# Side-chain edits in a minibinder against a *Tumebacillus avium* MurNAc-LAA domain

An arginine set in a glycine-rich loop, close to a histidine and an aspartate, marked the site examined on the MurNAc-LAA domain-containing protein of *Tumebacillus avium*. The binder was a helical miniprotein of 82 residues. All structures and changes in binding came from computation, not from measurement.

Target sequence: MRAVPLVVIDPGHGGRDPGAVANGFQEKNLVLQTSLLLRDALQRCGFRVIMTRTTDTLPDPNGTIGQDLAYRARLANDAKADLFISWHTDAASTAAVNGVAIWIHPSTREGRTQQWASRIVNAIAAATGQNNRGVYYGDFQVLRDTAMDAVLVESGFITNAAEASRMATRDYQIAAAEGAARGYALFLTCHITHRPARPRSRGRLRRQRRPHRRIRRPVRKSCRPGRKSRSAK

Starting binder: MPLSPEDLARFDAAFERYVDLKQRFAERGEAVSSDDPEAREIVRAIAAILPDELRDFLQGRYDQGDPYRLHDSVRGYRRRAR

Predicted structure:
């Protein structure tokens, strides 16, 4: 009998660190709101969850930012989590840039973490309809210092006005959170997955109830390692 | 070669100044502009501390710099150089 998996959710930034700020939004707020819904979705699948913060604060509010990042990783390591998920929004100098991506540490390329990242980003993109940017590699401190499978979700670009407005809606936050949870639970048996969809045609049969994203097999270009954002100009 | 402890401390102090600046603007509902004189001063102070390969990253794809992306690279650079 397998132990119940433990997931650590890390809503980026918080407190005095707003994260990216654009289009009237602050990253720290968007990521907290979505992360709380991700906790709920994972718990419905029977996972245990610890969050690095559940309010508008830095997890280690008295330290430097570097000490705070170290604390986030240490919390997951001490808890012996099976998965570490850091949740963020991205920013770009070009306002039109959009889409969801997952970053993993370069040392975990071509392994189990890559497989997790691909499944999760594909499930988020399918649930939200966002441009699927795929999996990228970055030497982020929380990815470097965690001892388990670790992913950093860039849920969308706060600098893209349309995407930022979407990320602030509850409908998007639910879709992104449920997509991420399904992407992880799909690899593991979800013992409470018997509640995956709420029947909407009770009493009346409706053939087209919800626009389901039946894009289970989109043409994926996002799993190319070494996709650099660097452009010579 | 890792950054010296003194240079890491100077980087951390400059980075904390940038976070404080962002917080002040964010409390007013504003983003920090790349043209902001204080932001430009902080980015220049950071660039003066960085090794050439990290400085090129700051200047290459992101003209105004992105101190958030550099923070992890500066800490990890120390380990990579070993």
């Amino acid at each position: 009998m397998r132990a119940v998996p433990l997931v650590v959710i890390d809503p980026g930034h918080g407190g005095r660190d707003p994260g990216a700020v654009a289009n009237g939004f602050q990253e720290k707020n968007l990521v907290l709101q979505t992360s709380l819904l991700l906790r709920d979705a994972l718990q419905r699948c029977g996972f245990r969850v610890i969050m690095t913060r559940t309010t508008d604060t830095l997890p280690d509010p008295n330290g430097t930012i570097g000490q705070d990042l170290a604390y986030r990783a240490r919390l997951a390591n001490d808890a012996k989590a099976d998965l570490f998920i850091s949740w963020h929004t991205d920013a770009a100098s070009t306002a039109a840039v959009n889409g969801v991506a997952i970053w993993i540490h370069p040392s975990t390329r071509e392994g189990r973490t890559q497989q997790w990242a691909s499944r999760i980003v594909n499930a988020i993109a399918a649930a939200t309809g966002q441009n699927n940017r795929g999996v990228y590699y970055g030497d982020f401190q929380v990815l470097r210092d965690t001892a388990m499978d670790a992913v950093l979700v860039e849920s969308g670009f706060i600098t893209n006005a349309a995407e930022a407005s979407r990320m602030a809606t509850r409908d998007y936050q639910i879709a992104a959170a449920e997509g991420a949870a399904r992407g992880y639970a799909l690899f593991l048996t979800c013992h409470i997955t018997h509640r995956p969809a709420r029947p909407r045609s009770r009493g009346r049969l409706r053939r087209q109830r919800r626009p389901h994203r039946r894009i289970r097999r989109p043409v994926r270009k996002s799993c190319r390692p070494g996709r650099k954002s660097r452009s010579a100009k | 070669m890792p950054l010296s402890p003194e240079d890491l401390a100077r980087f951390d102090a400059a980075f904390e100044r940038y976070v404080d600046l962002k917080q002040r603007f964010a409390e007013r509902g504003e983003a920090v502009s790349s043209d902001d004189p204080e932001a430009r001063e902080i980015v220049r102070a950071i660039a003066a501390i960085l090794p050439d390969e990290l400085r090129d990253f700051l200047q290459g794809r992101y003209d105004q710099g992105d101190p958030y992306r550099l923070h992890d690279s500066v800490r990890g650079y120390r380990r990579r150089a070993r």

Each variant was made from, and compared with, the best design so far, called the baseline. Edits always refer to binder residues.

## 1. K22S

K22, in binder helix 1, lay against target P18 and hydrogen-bonded to the backbone of G19. On this prediction, K22S would weaken binding, and it was dropped. Serine only grazed those residues, probably because it was too short to reach the loop. Binder D66 also came near the like-charged target D90.

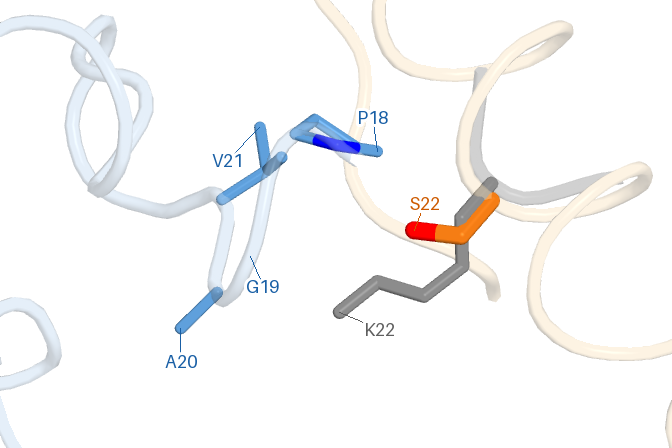
K22S beside target P18, G19, A20 and V21, with the old side chain gray, the new one orange and target residues blue. Here and below, any dashes link polar atoms that lie close in one sampled model; the text follows the consensus of the predictions, so the two can differ.

## 2. P67V/S73H

Neither P67 nor S73, both in binder helix 4, had a stable contact with the target. The prediction marked the variant as probably a better binder, and it became the baseline. V67 still made no lasting contact, H73 brushed target D139, and binder A26 gained packing against target V21. These small changes did not clearly explain the gain, and neither edit could be credited alone.

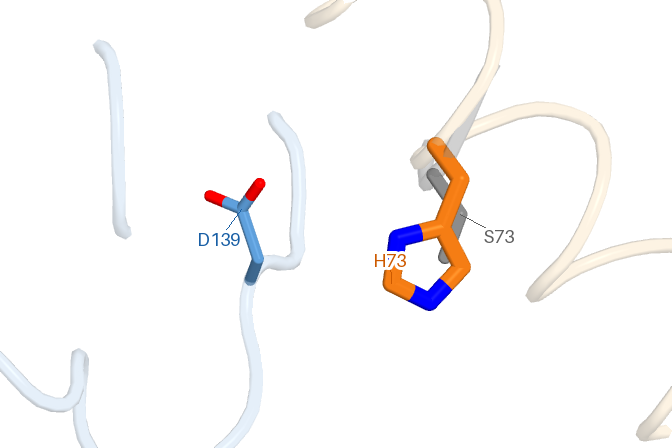
S73H beside target D139.

## 3. R69A

R69, in binder helix 4, formed a salt bridge with target D90 and rested against F140. R69A was predicted to leave the binder holding the target less tightly and was not kept. The pose shifted, alanine only skimmed target R230 and A232, and binder A26 lost target V21. The likely cost was removing both a complementary charge and a long packing surface.

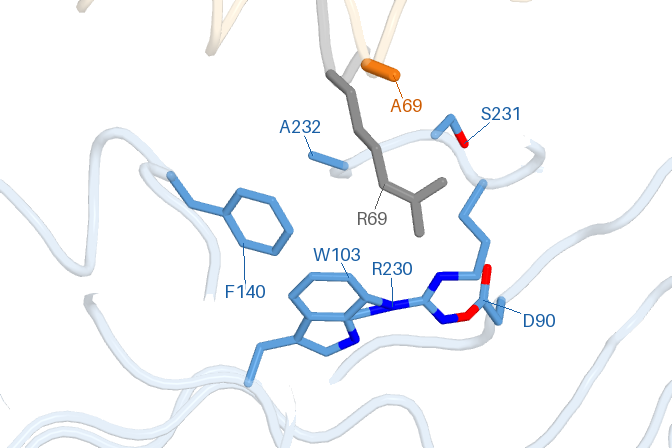
R69A with target D90, W103, F140 and R230 to A232.

## 4. E16D/D63E

E16, in binder helix 1, formed a salt bridge with target R16, packed against T64 and hydrogen-bonded to the I65 backbone. Binder loop residue D63 lightly touched target S93. Relative to the baseline, the pair greatly weakened the predicted association and was discarded.

D16 kept the glutamate's contacts, while E63 had no stable partner. The pose shifted, with binder D20 pairing with target R16 and binder R75 losing its packing on target G66. The shorter aspartate may have pulled the binder out of position, although the edits were not separated.

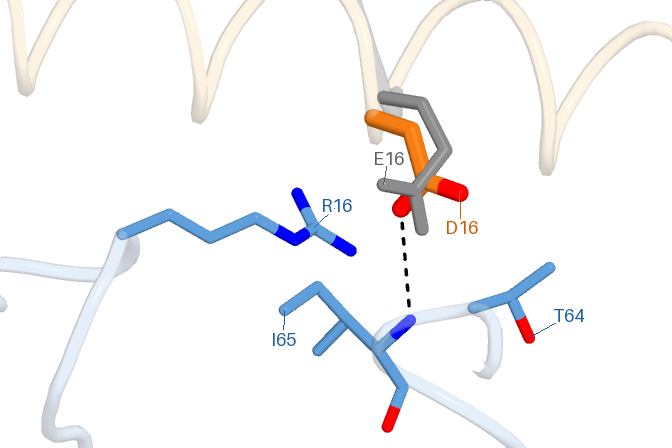
E16D with target R16, T64 and I65.

## 5. Y68E

Y68, in binder helix 4, packed against target H13, D17 and G19 and hydrogen-bonded to D17. Introducing Y68E was expected to loosen binding, so tyrosine stayed. Glutamate touched and hydrogen-bonded to H13 but sat near the acidic target D17 and E27, which probably repelled it. In the shifted pose, binder D72 lost its hydrogen bond to the target Q141 backbone. New contacts from binder K22 to target D17 and binder R75 to target Q141 apparently did not compensate.

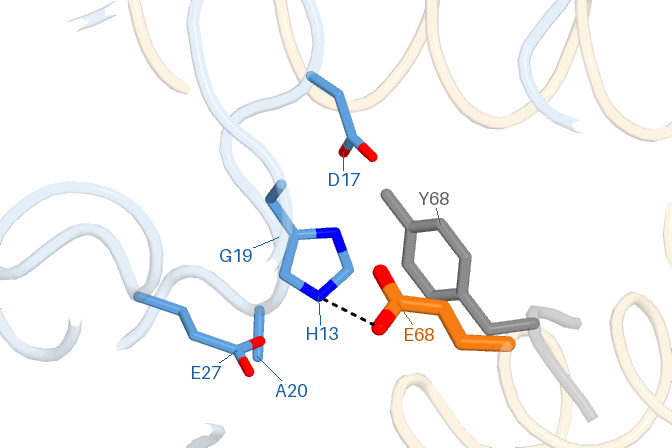
Y68E among target H13, D17, G19, A20 and E27.

## 6. A31P

A31, in a binder loop, made only glancing contact with target V21. The A31P change was predicted to be about neutral for binding and was not carried forward. Proline touched V21 just as lightly, suggesting that this peripheral position tolerated the ring without benefiting from it.

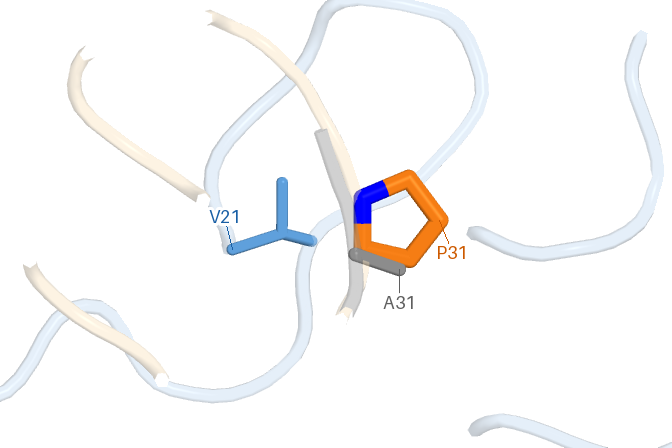
A31P beside target V21.

## 7. R75Q

R75, in binder helix 4, lay against target G66 and hydrogen-bonded to its backbone. By this prediction, R75Q would strengthen binding, and it joined the baseline. Glutamine packed against target Q141 instead, and binder R79 gained packing on target R144, although binder A26 lost target V21. A shorter, neutral side chain may have fitted better near the positive R144.

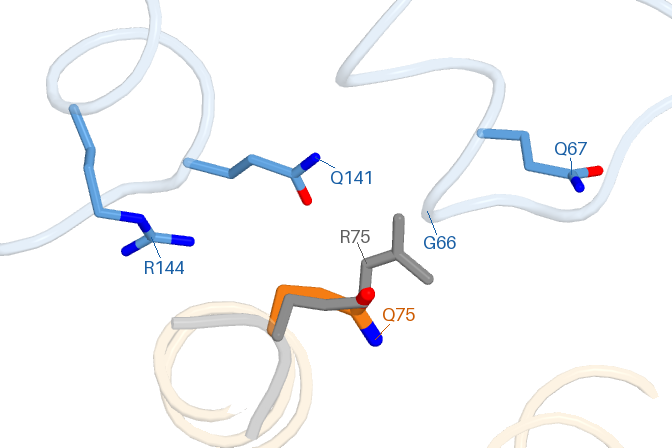
R75Q with target G66, Q67, Q141 and R144.

## 8. Y68R

Binder Y68 held its ring against target H13, D17 and G19, with a hydrogen bond to D17. The prediction classed Y68R as probably a far worse binder, and it was set aside. Arginine packed against and hydrogen-bonded to target H13 and formed a salt bridge with D90, but the D17 and G19 contacts disappeared. Binder D72 and Q75 also lost their contacts with target Q141. A favorable charge pair apparently could not replace the tyrosine's fit.

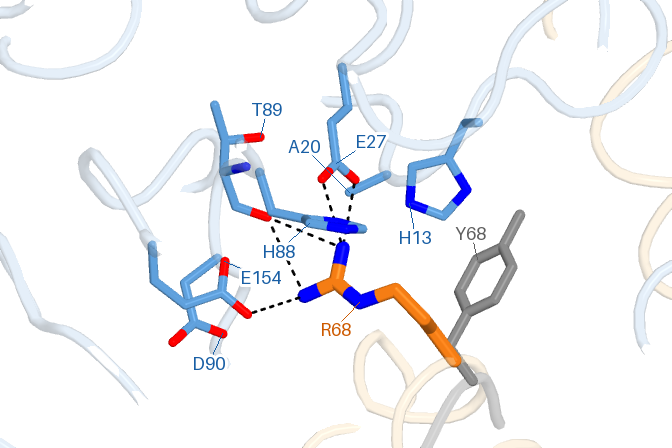
Y68R among target H13, E27, H88, D90 and E154.

## 9. E16D/R79L

Binder E16 engaged target R16, T64 and I65. R79, in binder helix 4, formed a salt bridge with target D145 and packed against R144 despite their like charges. E16D/R79L was predicted to leave the binder with a looser grip on the target, and the baseline stood. D16 kept only the salt bridge to R16, and L79 only the packing on R144. Either the shorter reach at position 16 or the lost D145 pairing could have been responsible.

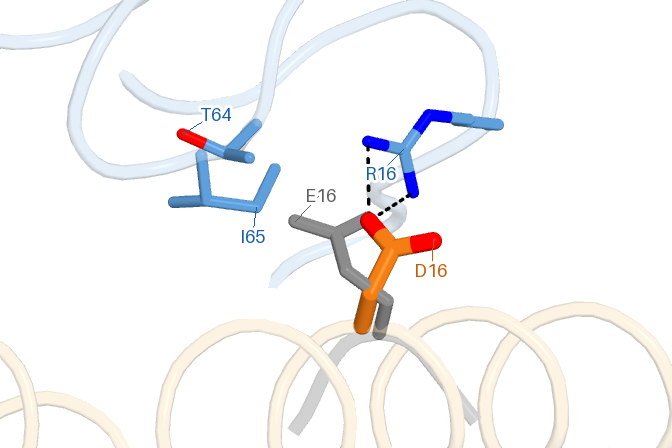
E16D beside target R16, T64 and I65.

## 10. E16D/A26M

Binder E16 linked target R16 with T64 and I65, while A26, further along helix 1, nestled against target P18 and Q26 and hydrogen-bonded to Q26 through its own backbone. Compared with the baseline, these edits greatly weakened the computed association and were dropped. The variant could not be placed reliably on the target, so no contacts explained the loss. Methionine may have been too bulky, but E16D could also have contributed.

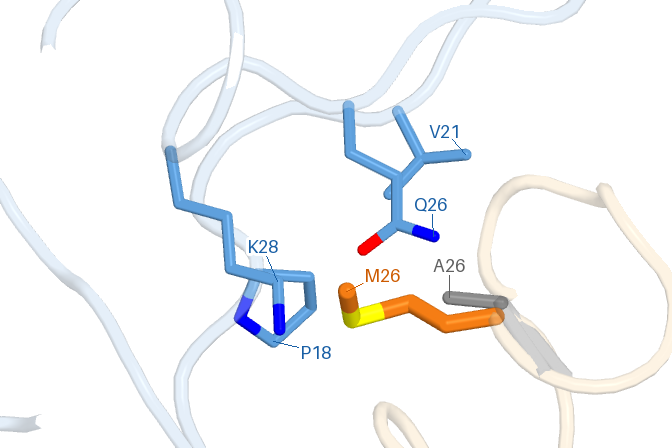
A26M, with the variant laid onto the earlier design's pose, near target P18, V21, Q26 and K28.

## 11. L50A/Y68H

Binder loop residue L50 had no persistent target contact, whereas Y68 met target H13, D17 and G19. With L50A/Y68H introduced, much looser binding was expected, and neither edit was kept. A50 remained out of contact, and H68 packed only against target A20. Binder D72 lost its bond to target Q141, binder D66 approached the like-charged target D90, and binder R79 gained packing on target D145. The smaller ring probably could not reproduce the tyrosine's contacts, though L50A might also have disturbed the fold.

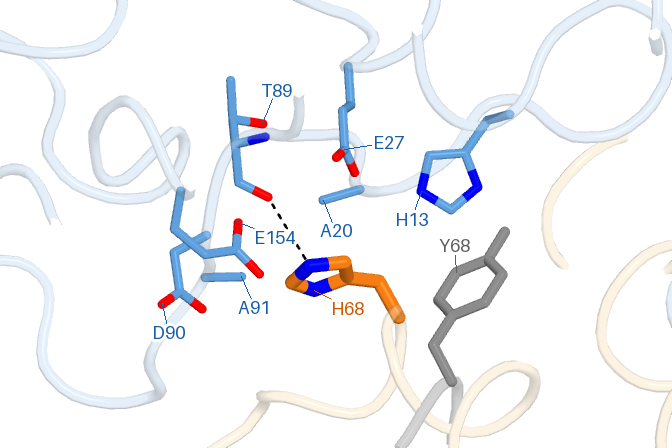
Y68H among target H13, A20, E27, D90 and E154.

## 12. Y68F/H71L

Binder Y68 hydrogen-bonded to target D17 within the glycine-rich loop, and binder H71, a helical turn away, leaned on target I65. The Y68F/H71L change was predicted to hurt binding severely and was rejected. Neither new side chain held a contact. The binder shifted, forming contacts elsewhere while its A26 lost packing on target Q26 and its D72 lost target F140 and Q141. Removal of the tyrosine hydroxyl was a plausible cause, but could not be separated from H71L.

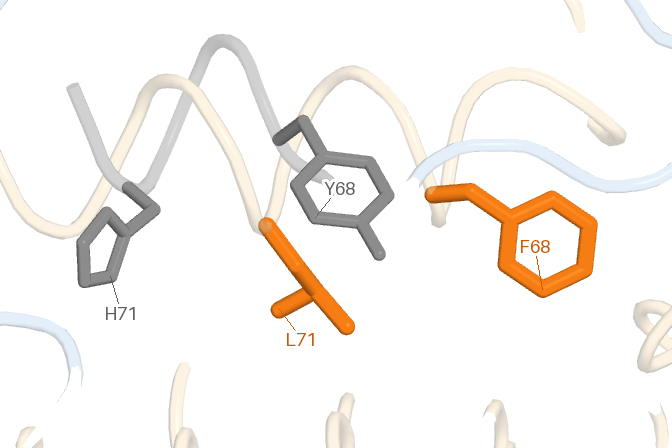
Y68F/H71L, with the old binder laid onto the new pose and no target residue near enough to draw.

## 13. D63S

D63, in the binder loop before helix 4, only brushed target A92 and S93. On this prediction, D63S would make binding stronger, and it entered the baseline. Serine hydrogen-bonded to the target A91 backbone and packed against A92. A small, neutral hydroxyl probably approached this loop more easily than a carboxylate.

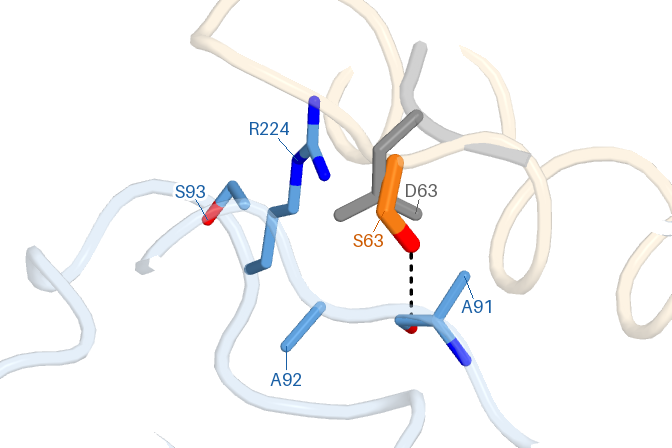
D63S, with the old binder laid onto the new pose, near target A91, A92, S93 and R224.

## 14. Q64Y/Y68I

Q64, in binder helix 4, packed against target A20 and hydrogen-bonded to the V21 backbone, while binder Y68 contacted target H13, D17 and G19. The variant was predicted to be a much poorer binder and was not retained. Neither replacement kept a stable contact, and the pose moved. Binder S63 lost target A91 and A92, and binder R69 lost its salt bridge to target D90. Removing neighboring anchors together probably unseated this end of the helix.

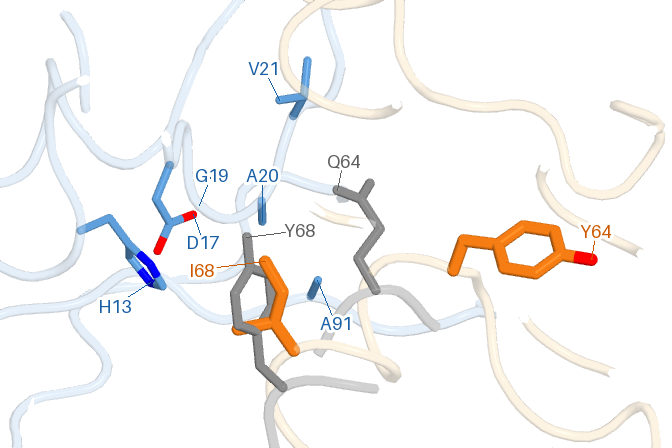
Q64Y/Y68I with target H13, D17, G19, A20, V21 and A91.

## 15. E16K/S63A

Binder E16 paired with target R16 and contacted T64 and I65, while binder S63 engaged target A91 and A92. As modelled, E16K/S63A left the binder attached far less tightly and was discarded. No reliable pose emerged from which to read contacts. Lysine may have been repelled by target R16, and alanine lacked the serine hydroxyl, but their separate effects were unknown.

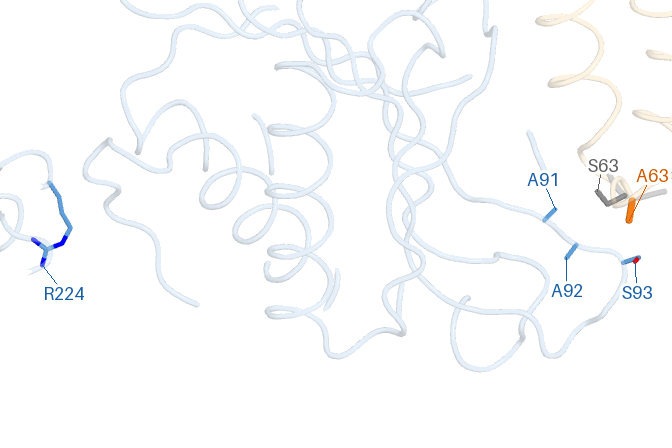
S63A near target A91, A92, S93 and R224.

## The final design and what the target favored

The best design carried D63S/P67V/S73H/R75Q. It was predicted to bind far better than the starting binder, with a confidently modelled interface.

Final binder: MPLSPEDLARFDAAFERYVDLKQRFAERGEAVSSDDPEAREIVRAIAAILPDELRDFLQGRYSQGDVYRLHDHVQGYRRRAR

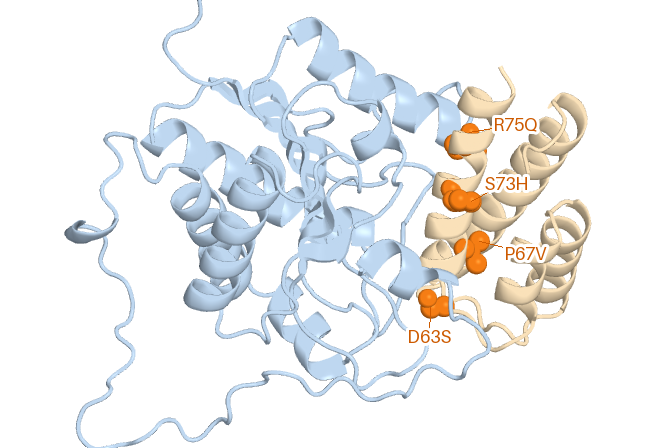
The final complex, with the target pale blue, the binder pale orange and side chains differing from the start as orange spheres.

The predictions favored tyrosine at binder position 68, packed against target H13, D17 and G19 and hydrogen-bonded to D17. Every variant replacing it fared worse, although only glutamate and arginine were tested alone. They also favored long, basic side chains at binder 22 and 69, reaching the target G19 backbone and D90, respectively. Glutamate appeared preferable at binder 16, between target R16 and I65, though its replacements always came with another edit.

Around these anchors, the predictions favored neutral polar residues: serine at binder 63 against the target A91 backbone, and glutamine at binder 75 against target Q141. Binder V67 and H73 were supported only as a pair. Binder F15 and H71 covered the hydrophobic target I65, A26 and Q64 lay along the loop around target V21, and R79 paired with target D145, but none was tested alone. The predictions argued against shortening the anchors, placing a charge at binder 68, or trading an established fit for a new salt bridge.